# Substitutions in a minibinder against a CaMKII association domain

The starting design was a helical minibinder of 63 residues, modelled against a protein from Chthonomonadales annotated as a calcium/calmodulin-dependent protein kinase II (CaMKII) association domain. All structures and binding outcomes here were computed, and none was measured.

Target: MPLEKEVLDAARFDPAQRELLEITWRLLHAIDTGDAETYAALSSPELSCFEDVCAYRIDGLEFHLDLIRSMAKRLGSAPLRFDMLSPRVQIYGDCGIVTYTRLQTFEQDGMPHWKSYNETRVFVKQNGAWKLVHFHRSPTR

Starting design: DKAEEVLREVLRAYEKFKDTPYADEFVVALLRSLEFFKRKGRIDPSAYRKIVKELKKEFRKNR

In silico complex, binder last:
Amino acid sequence: MPLEKEVLDAARFDPAQRELLEITWRLLHAIDTGDAETYAALSSPELSCFEDVCAYRIDGLEFHLDLIRSMAKRLGSAPLRFDMLSPRVQIYGDCGIVTYTRLQTFEQDGMPHWKSYNETRVFVKQNGAWKLVHFHRSPTR
Amino acid sequence: DKAEEVLREVLRAYEKFKDTPYADEFVVALLRSLEFFKRKGRIDPSAYRKIVKELKKEFRKNR
Repeated sequence: MPLEKEVLDAARFDPAQRELLEITWRLLHAIDTGDAETYAALSSPELSCFEDVCAYRIDGLEFHLDLIRSMAKRLGSAPLRFDMLSPRVQIYGDCGIVTYTRLQTFEQDGMPHWKSYNETRVFVKQNGAWKLVHFHRSPTR
Repeated sequence: DKAEEVLREVLRAYEKFKDTPYADEFVVALLRSLEFFKRKGRIDPSAYRKIVKELKKEFRKNR
């Protein structure tokens, strides 16, 4: 599902940049909906990351697929959505870097609550397709 | 009073980001989230309208 028009404003982003924003959106949407198949298709098996709740780098895609499957069970039908704020895309040949502030809206005690994270996603183009190879997230203050 | 509790949460979220260069994007995101929760039946329409009005009023004061 494509991003909101203002995030994908053609005047702000060229076609390659928009492609990376669409892929990033699909990754985030897959996380929120428990779609491990889509996440795996868009990621390198050797994906690495820094998560804000882990003391060290996590290596390997399978850890993330397990979390995504677990998310689907935990979430149930509770409302969940996200916004990608202030996105930027930097492309250096076959390397793409997508940065943004992710604003998550979730339900707690029957009410909406918000969490936000500054996130960096690094992609490498492999065989004509962009694959997520690394990400870093940290909470905003 | 659930409507007032939701309003407090909305304004708390807004307060965190109101002084950033991206305050406009945050307000749009907050409005989208409120509409989403209304569509999911978590906020009744009259409460939704009141909360939106108050958020927009607060945004105007800070601009």

The binder laid its first two helices across the target's strands. Helix 1 ran past target residues Met111 to Trp114 toward Thr140. Helix 2 covered the target's Pro79, Leu85, Leu103 and Thr105, and the loop after it reached Glu107. Each candidate was built on and compared with the reference, the best design up to that point.

## The two helices and their loops

The first candidate, F36M, replaced a helix 2 ring that lay against the target's Pro79, Leu80 and Arg81. Predicted affinity was essentially unchanged, and the starting design remained the reference. Methionine lost Pro79 but kept the other contacts, apparently an adequate substitute in this setting.

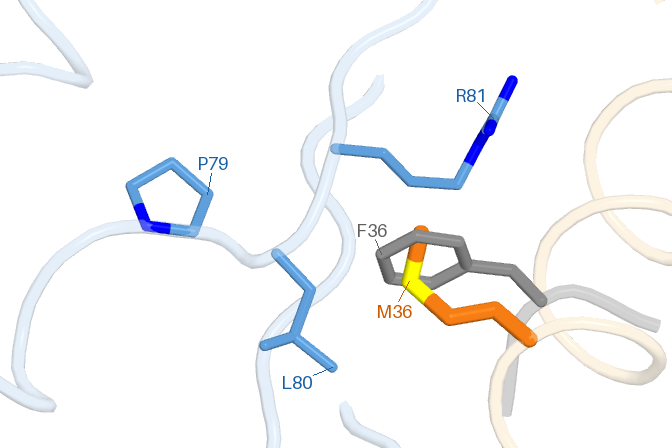
F36M beside target Pro79, Leu80 and Arg81, with the old side chain in gray, the new in orange and target residues in blue. Only one of the repeated predictions is pictured each time, with dashes for its possible hydrogen bonds; the discussion ignores those that don't recur across predictions.

K2T and R42P came together. Lys2 had hydrogen-bonded to the target's Gly110 backbone, while Arg42 touched Pro79 and formed a salt bridge with Glu107. Predicted affinity was far lower. Thr2 made no lasting contact, and Pro42 met Glu107 and Gly110 without a charge to offer. Either loss could have been responsible.

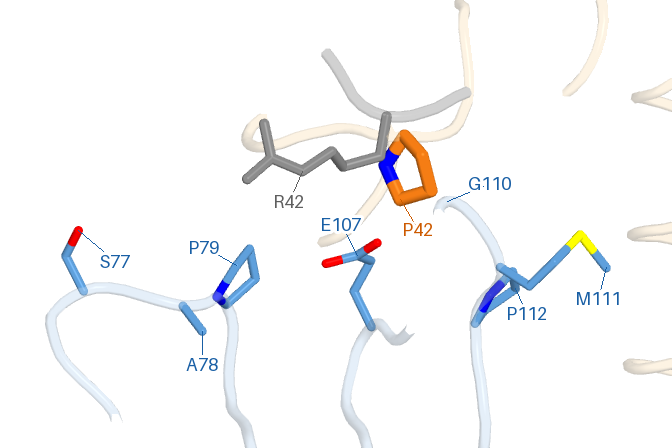
R42P near target Pro79, Glu107 and Gly110.

E9W altered a glutamate that touched the target's Met111 and hydrogen-bonded to His113. It was expected to reduce affinity sharply. The indole reached Met111, His113 and Trp114, but the hydrogen bond vanished and the binder's Val10 and Leu30 lost Trp114, suggesting that its bulk disturbed their packing.

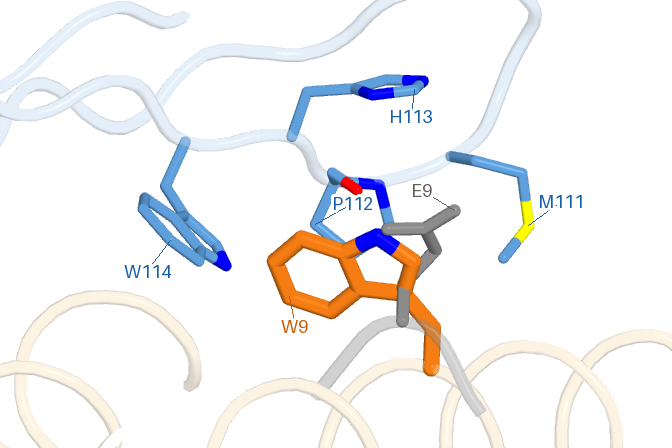
E9W beside target Met111, His113 and Trp114.

The next candidate combined A13E, where alanine touched the target's Trp114, with Y22N, where tyrosine rested on Ser86. Predicted affinity was higher, and this became the reference. Glu13 kept Trp114 and added a hydrogen bond to Ser116, whereas Asn22 only grazed Ser86 and Thr101. The new bond was a plausible cause, although the substitutions were not separated.

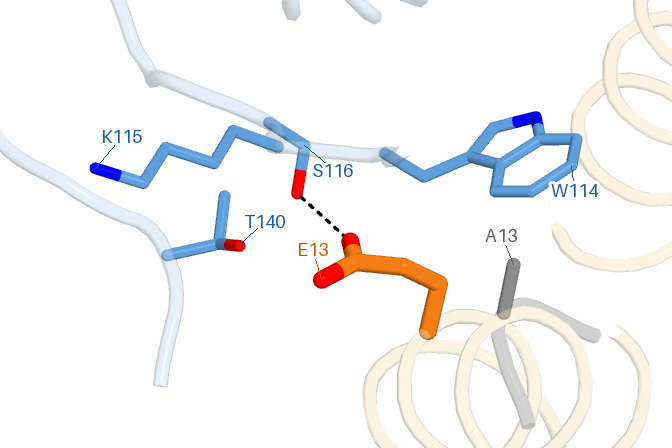
A13E near target Trp114, Lys115 and Ser116.

## Around the target's Met111 to Ser116 segment

E9V removed a glutamate now hydrogen-bonded to the target's His113 and Trp114 backbone, and the accompanying V10W replaced a valine touching Trp114. The pair gave much lower predicted affinity. Val9 hardly reached either residue, and Trp10 still met only Trp114. Valine may have been too short, or tryptophan too large.

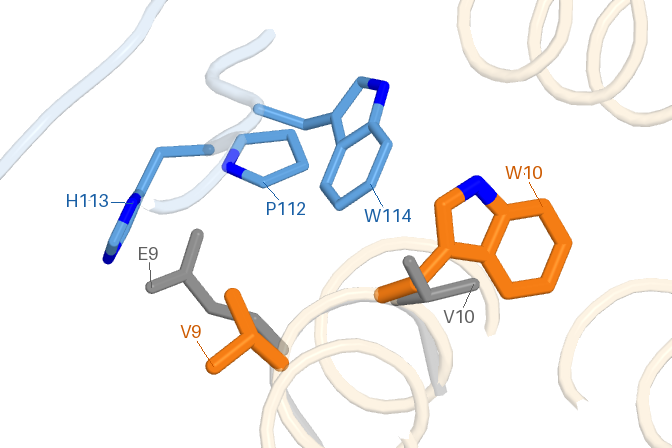
E9V and V10W beside target Pro112, His113 and Trp114.

E5R reversed the charge of a residue lying against the target's Met111. Predicted affinity stayed about level, so the reference stood. Arginine made the same contact, which probably depended on the side chain's carbons more than its charge.

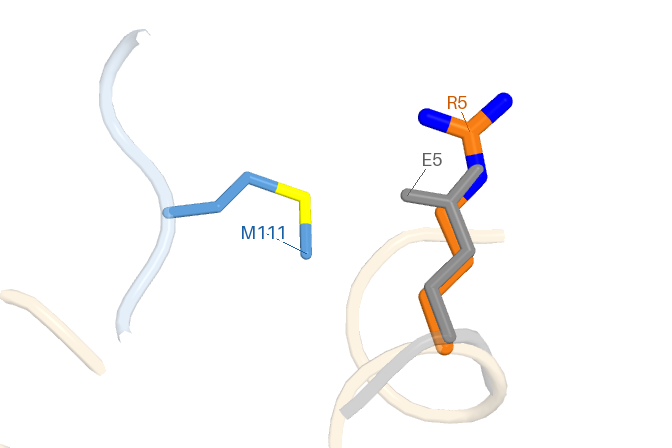
E5R beside target Met111.

L30W was paired with R42H. Leu30 had touched the target's Trp114, and Arg42 its Pro79 and Glu107. Together they were expected to reduce affinity greatly. Trp30 gained no new partner, while His42 touched Glu107 without the salt bridge and lost Pro79. Crowding and the missing charge were both possible explanations.

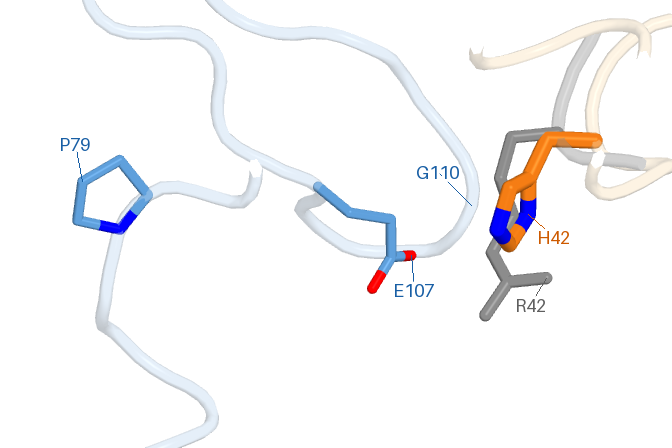
R42H near target Pro79, Glu107 and Gly110.

E13R replaced the glutamate that contacted the target's Trp114 and Ser116. Predicted affinity was lower. Arginine retained Trp114 but not the Ser116 hydrogen bond, and the binder's nearby Lys16 lost Thr140. This supported a role for the carboxylate as a hydrogen-bond acceptor.

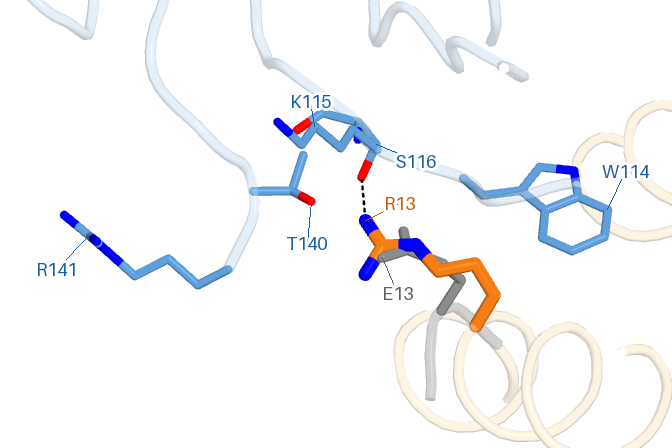
E13R near target Trp114, Ser116 and Thr140.

## Helix 2 and neighboring contacts

In the candidate carrying L30Y and F37S, leucine had lain against the target's Trp114, and phenylalanine against Pro79, Thr105, Phe106 and Pro112. Much lower affinity was predicted. Tyr30 reached Leu103 as well as Trp114, but Ser37 only brushed Leu80, Thr105 and Pro112. Losing the ring probably left a nonpolar patch uncovered, though Tyr30 may also have contributed.

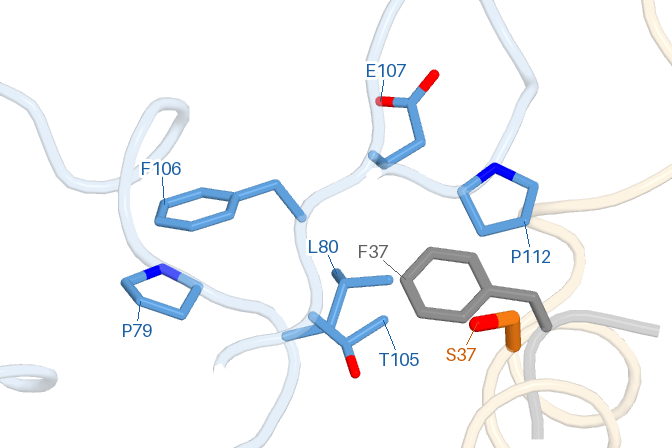
F37S near target Pro79, Thr105, Phe106 and Pro112.

F37Y added a hydroxyl to that same ring, alongside K40E at a lysine touching the target's Pro79. The combination was expected to reduce affinity. Tyr37 hydrogen-bonded to the Pro79 backbone but lost Phe106, while Glu40 kept Pro79. A repositioned ring or the reversed charge may have outweighed the new bond.

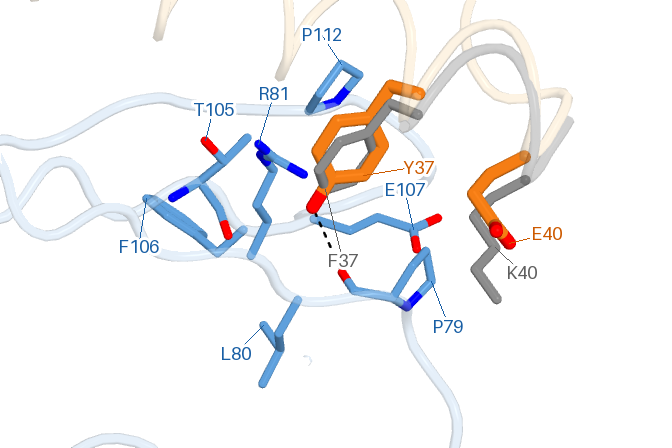
F37Y and K40E around target Pro79, Thr105 and Phe106.

E9M and F17W changed the glutamate bonded to the target's His113 and Trp114 and the ring touching Thr101, Ser116 and Thr140. Predicted affinity came out lower. Met9 met Met111 and His113 but not Trp114, Trp17 lost Ser116, and the binder's Glu13 lost its Ser116 bond. The larger ring may have displaced Glu13, but neither substitution was isolated.

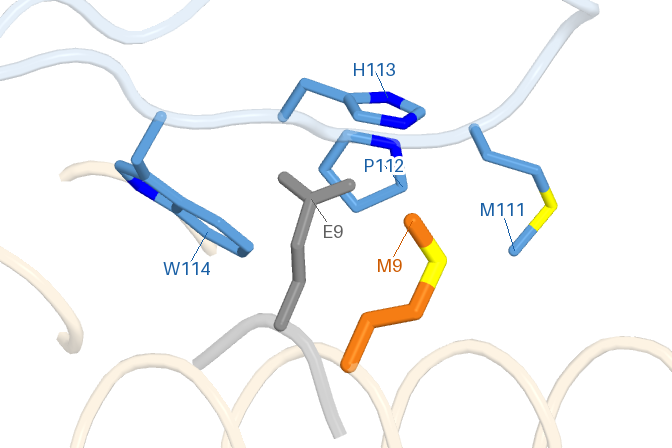
E9M beside target Met111, His113 and Trp114.

L30N, made alone, put an amide in place of the leucine against the target's Trp114. It was expected to reduce affinity substantially. Asn30 scarcely met Leu103 or Trp114, and the binder shifted on the target. A polar group seemed poorly suited to this hydrophobic surface.

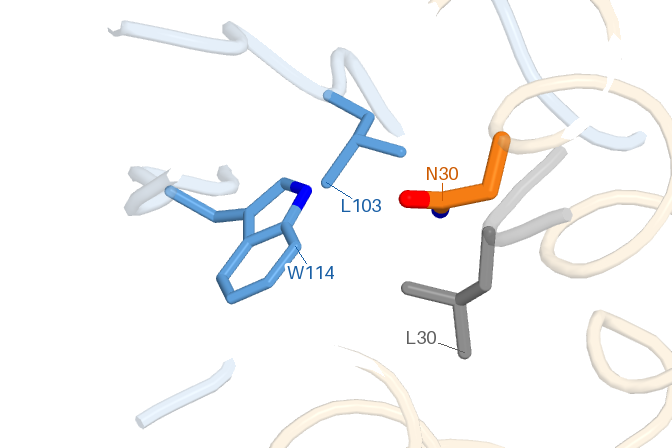
L30N beside target Leu103 and Trp114.

E13A restored alanine where glutamate had met the target's Trp114 and Ser116, while R42D replaced the arginine contacting Pro79 and Glu107. Predicted affinity was far lower. Ala13 kept only Trp114, and Asp42 made marginal contact with Glu107 and Gly110. Both the Ser116 bond and the salt bridge were gone, and Glu107 may have repelled the aspartate.

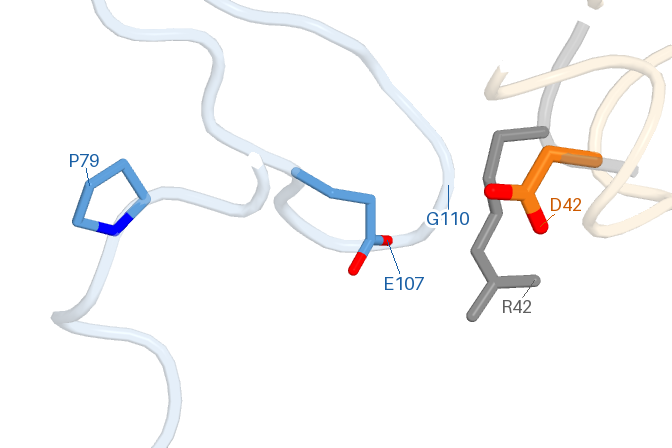
R42D near target Pro79, Glu107 and Gly110.

## The His113 and Pro79 surfaces

E9L again replaced the glutamate hydrogen-bonded to the target's His113 and Trp114 backbone. It was expected to enhance affinity and was carried forward as the reference. Leucine lay against both residues without changing contacts elsewhere. Given the tryptophan, valine and methionine candidates, its particular size and shape probably mattered more than hydrophobicity alone.

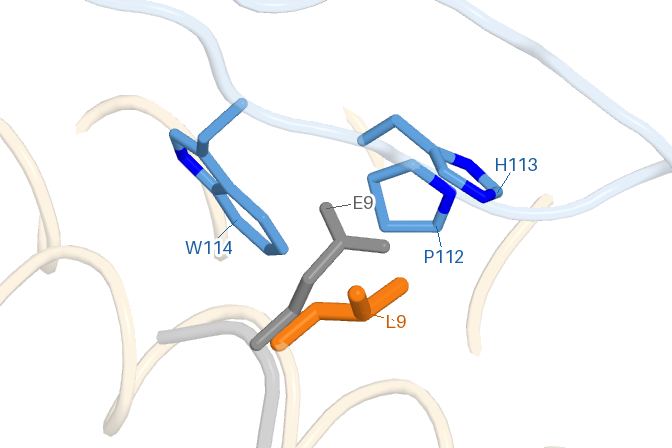
E9L beside target Pro112, His113 and Trp114.

F36M was then made in this background, where the ring touched the target's Pro79 and Arg81. Predicted affinity was lower. Methionine exchanged Pro79 for Leu80, and the binder's Leu9 left His113 and Trp114 for Met111. A substitution tolerated earlier thus appeared to unsettle the packing of helix 1.

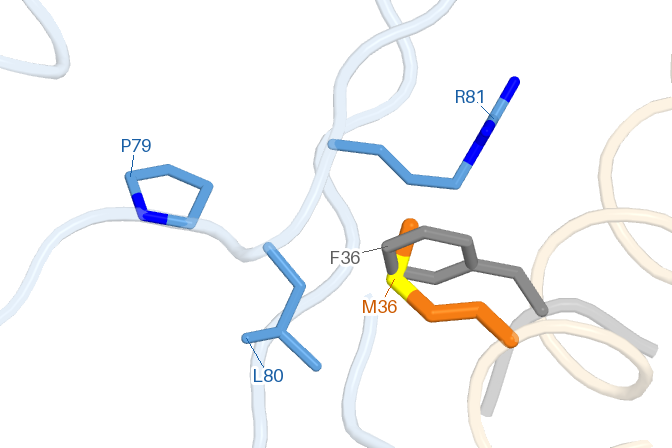
F36M near target Pro79, Leu80 and Arg81.

E5R and V10A altered residues touching the target's Met111 and Trp114, respectively. Predicted affinity was about the same, and the reference was retained. Both new side chains kept those contacts, suggesting that a small residue sufficed at position 10.

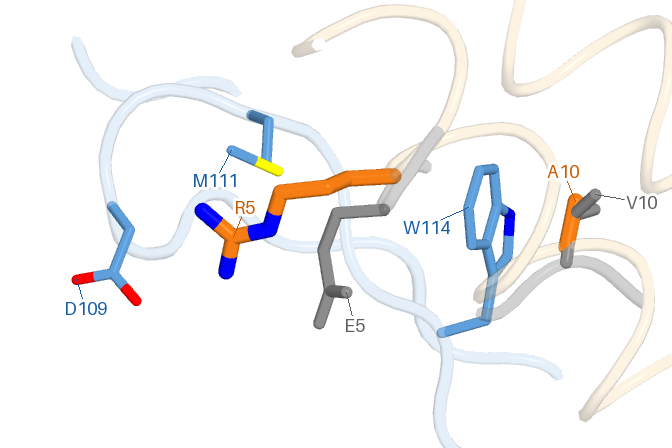
E5R and V10A near target Met111 and Trp114.

F36M, at the ring against the target's Pro79 and Arg81, was also combined with K56R in helix 3, where lysine had no stable target contact. Lower affinity was predicted. Arg56 likewise made none, while Met36 and Leu9 rearranged as with F36M alone, making that substitution the likely cause.

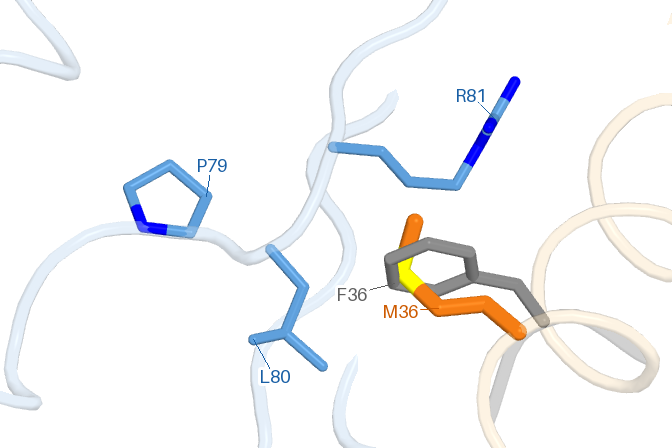
F36M beside target Pro79, Leu80 and Arg81.

## The final interface

The best design carried E9L, A13E and Y22N. Its predicted affinity was far higher than the starting design's, and its interface was modelled with confidence.

Final design: DKAEEVLRLVLREYEKFKDTPNADEFVVALLRSLEFFKRKGRIDPSAYRKIVKELKKEFRKNR

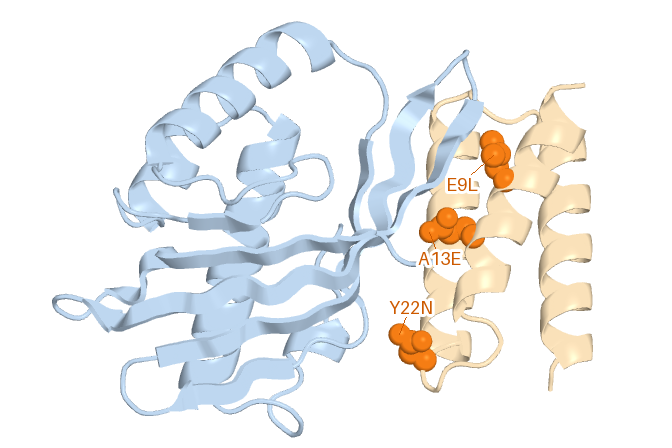
The final complex, with the target in pale blue, the binder in pale orange and side chains differing from the start as orange spheres.

The predictions favored a close-fitting nonpolar surface around the target's Trp114, with leucine at binder positions 9 and 30 and a small residue at 10. They also favored glutamate at 13 to bond with the target's Ser116, and phenylalanine at 36, at least with Leu9 present. Keeping Phe17 by the target's Thr101, Phe37 over Pro79 and Pro112, and Arg42 opposite Glu107 was favored too, although these were only changed in pairs. Binder position 5 accepted either charge, and Asn22, finally hydrogen-bonded to the target's Ser86, was never assessed alone.

The predictions argued against tryptophan at 9, arginine at 13 and asparagine at 30. With less certainty, they disfavored bulky aromatics at 10 or 30, a small polar residue at 37, and any loss of the positive charge facing the target's Glu107.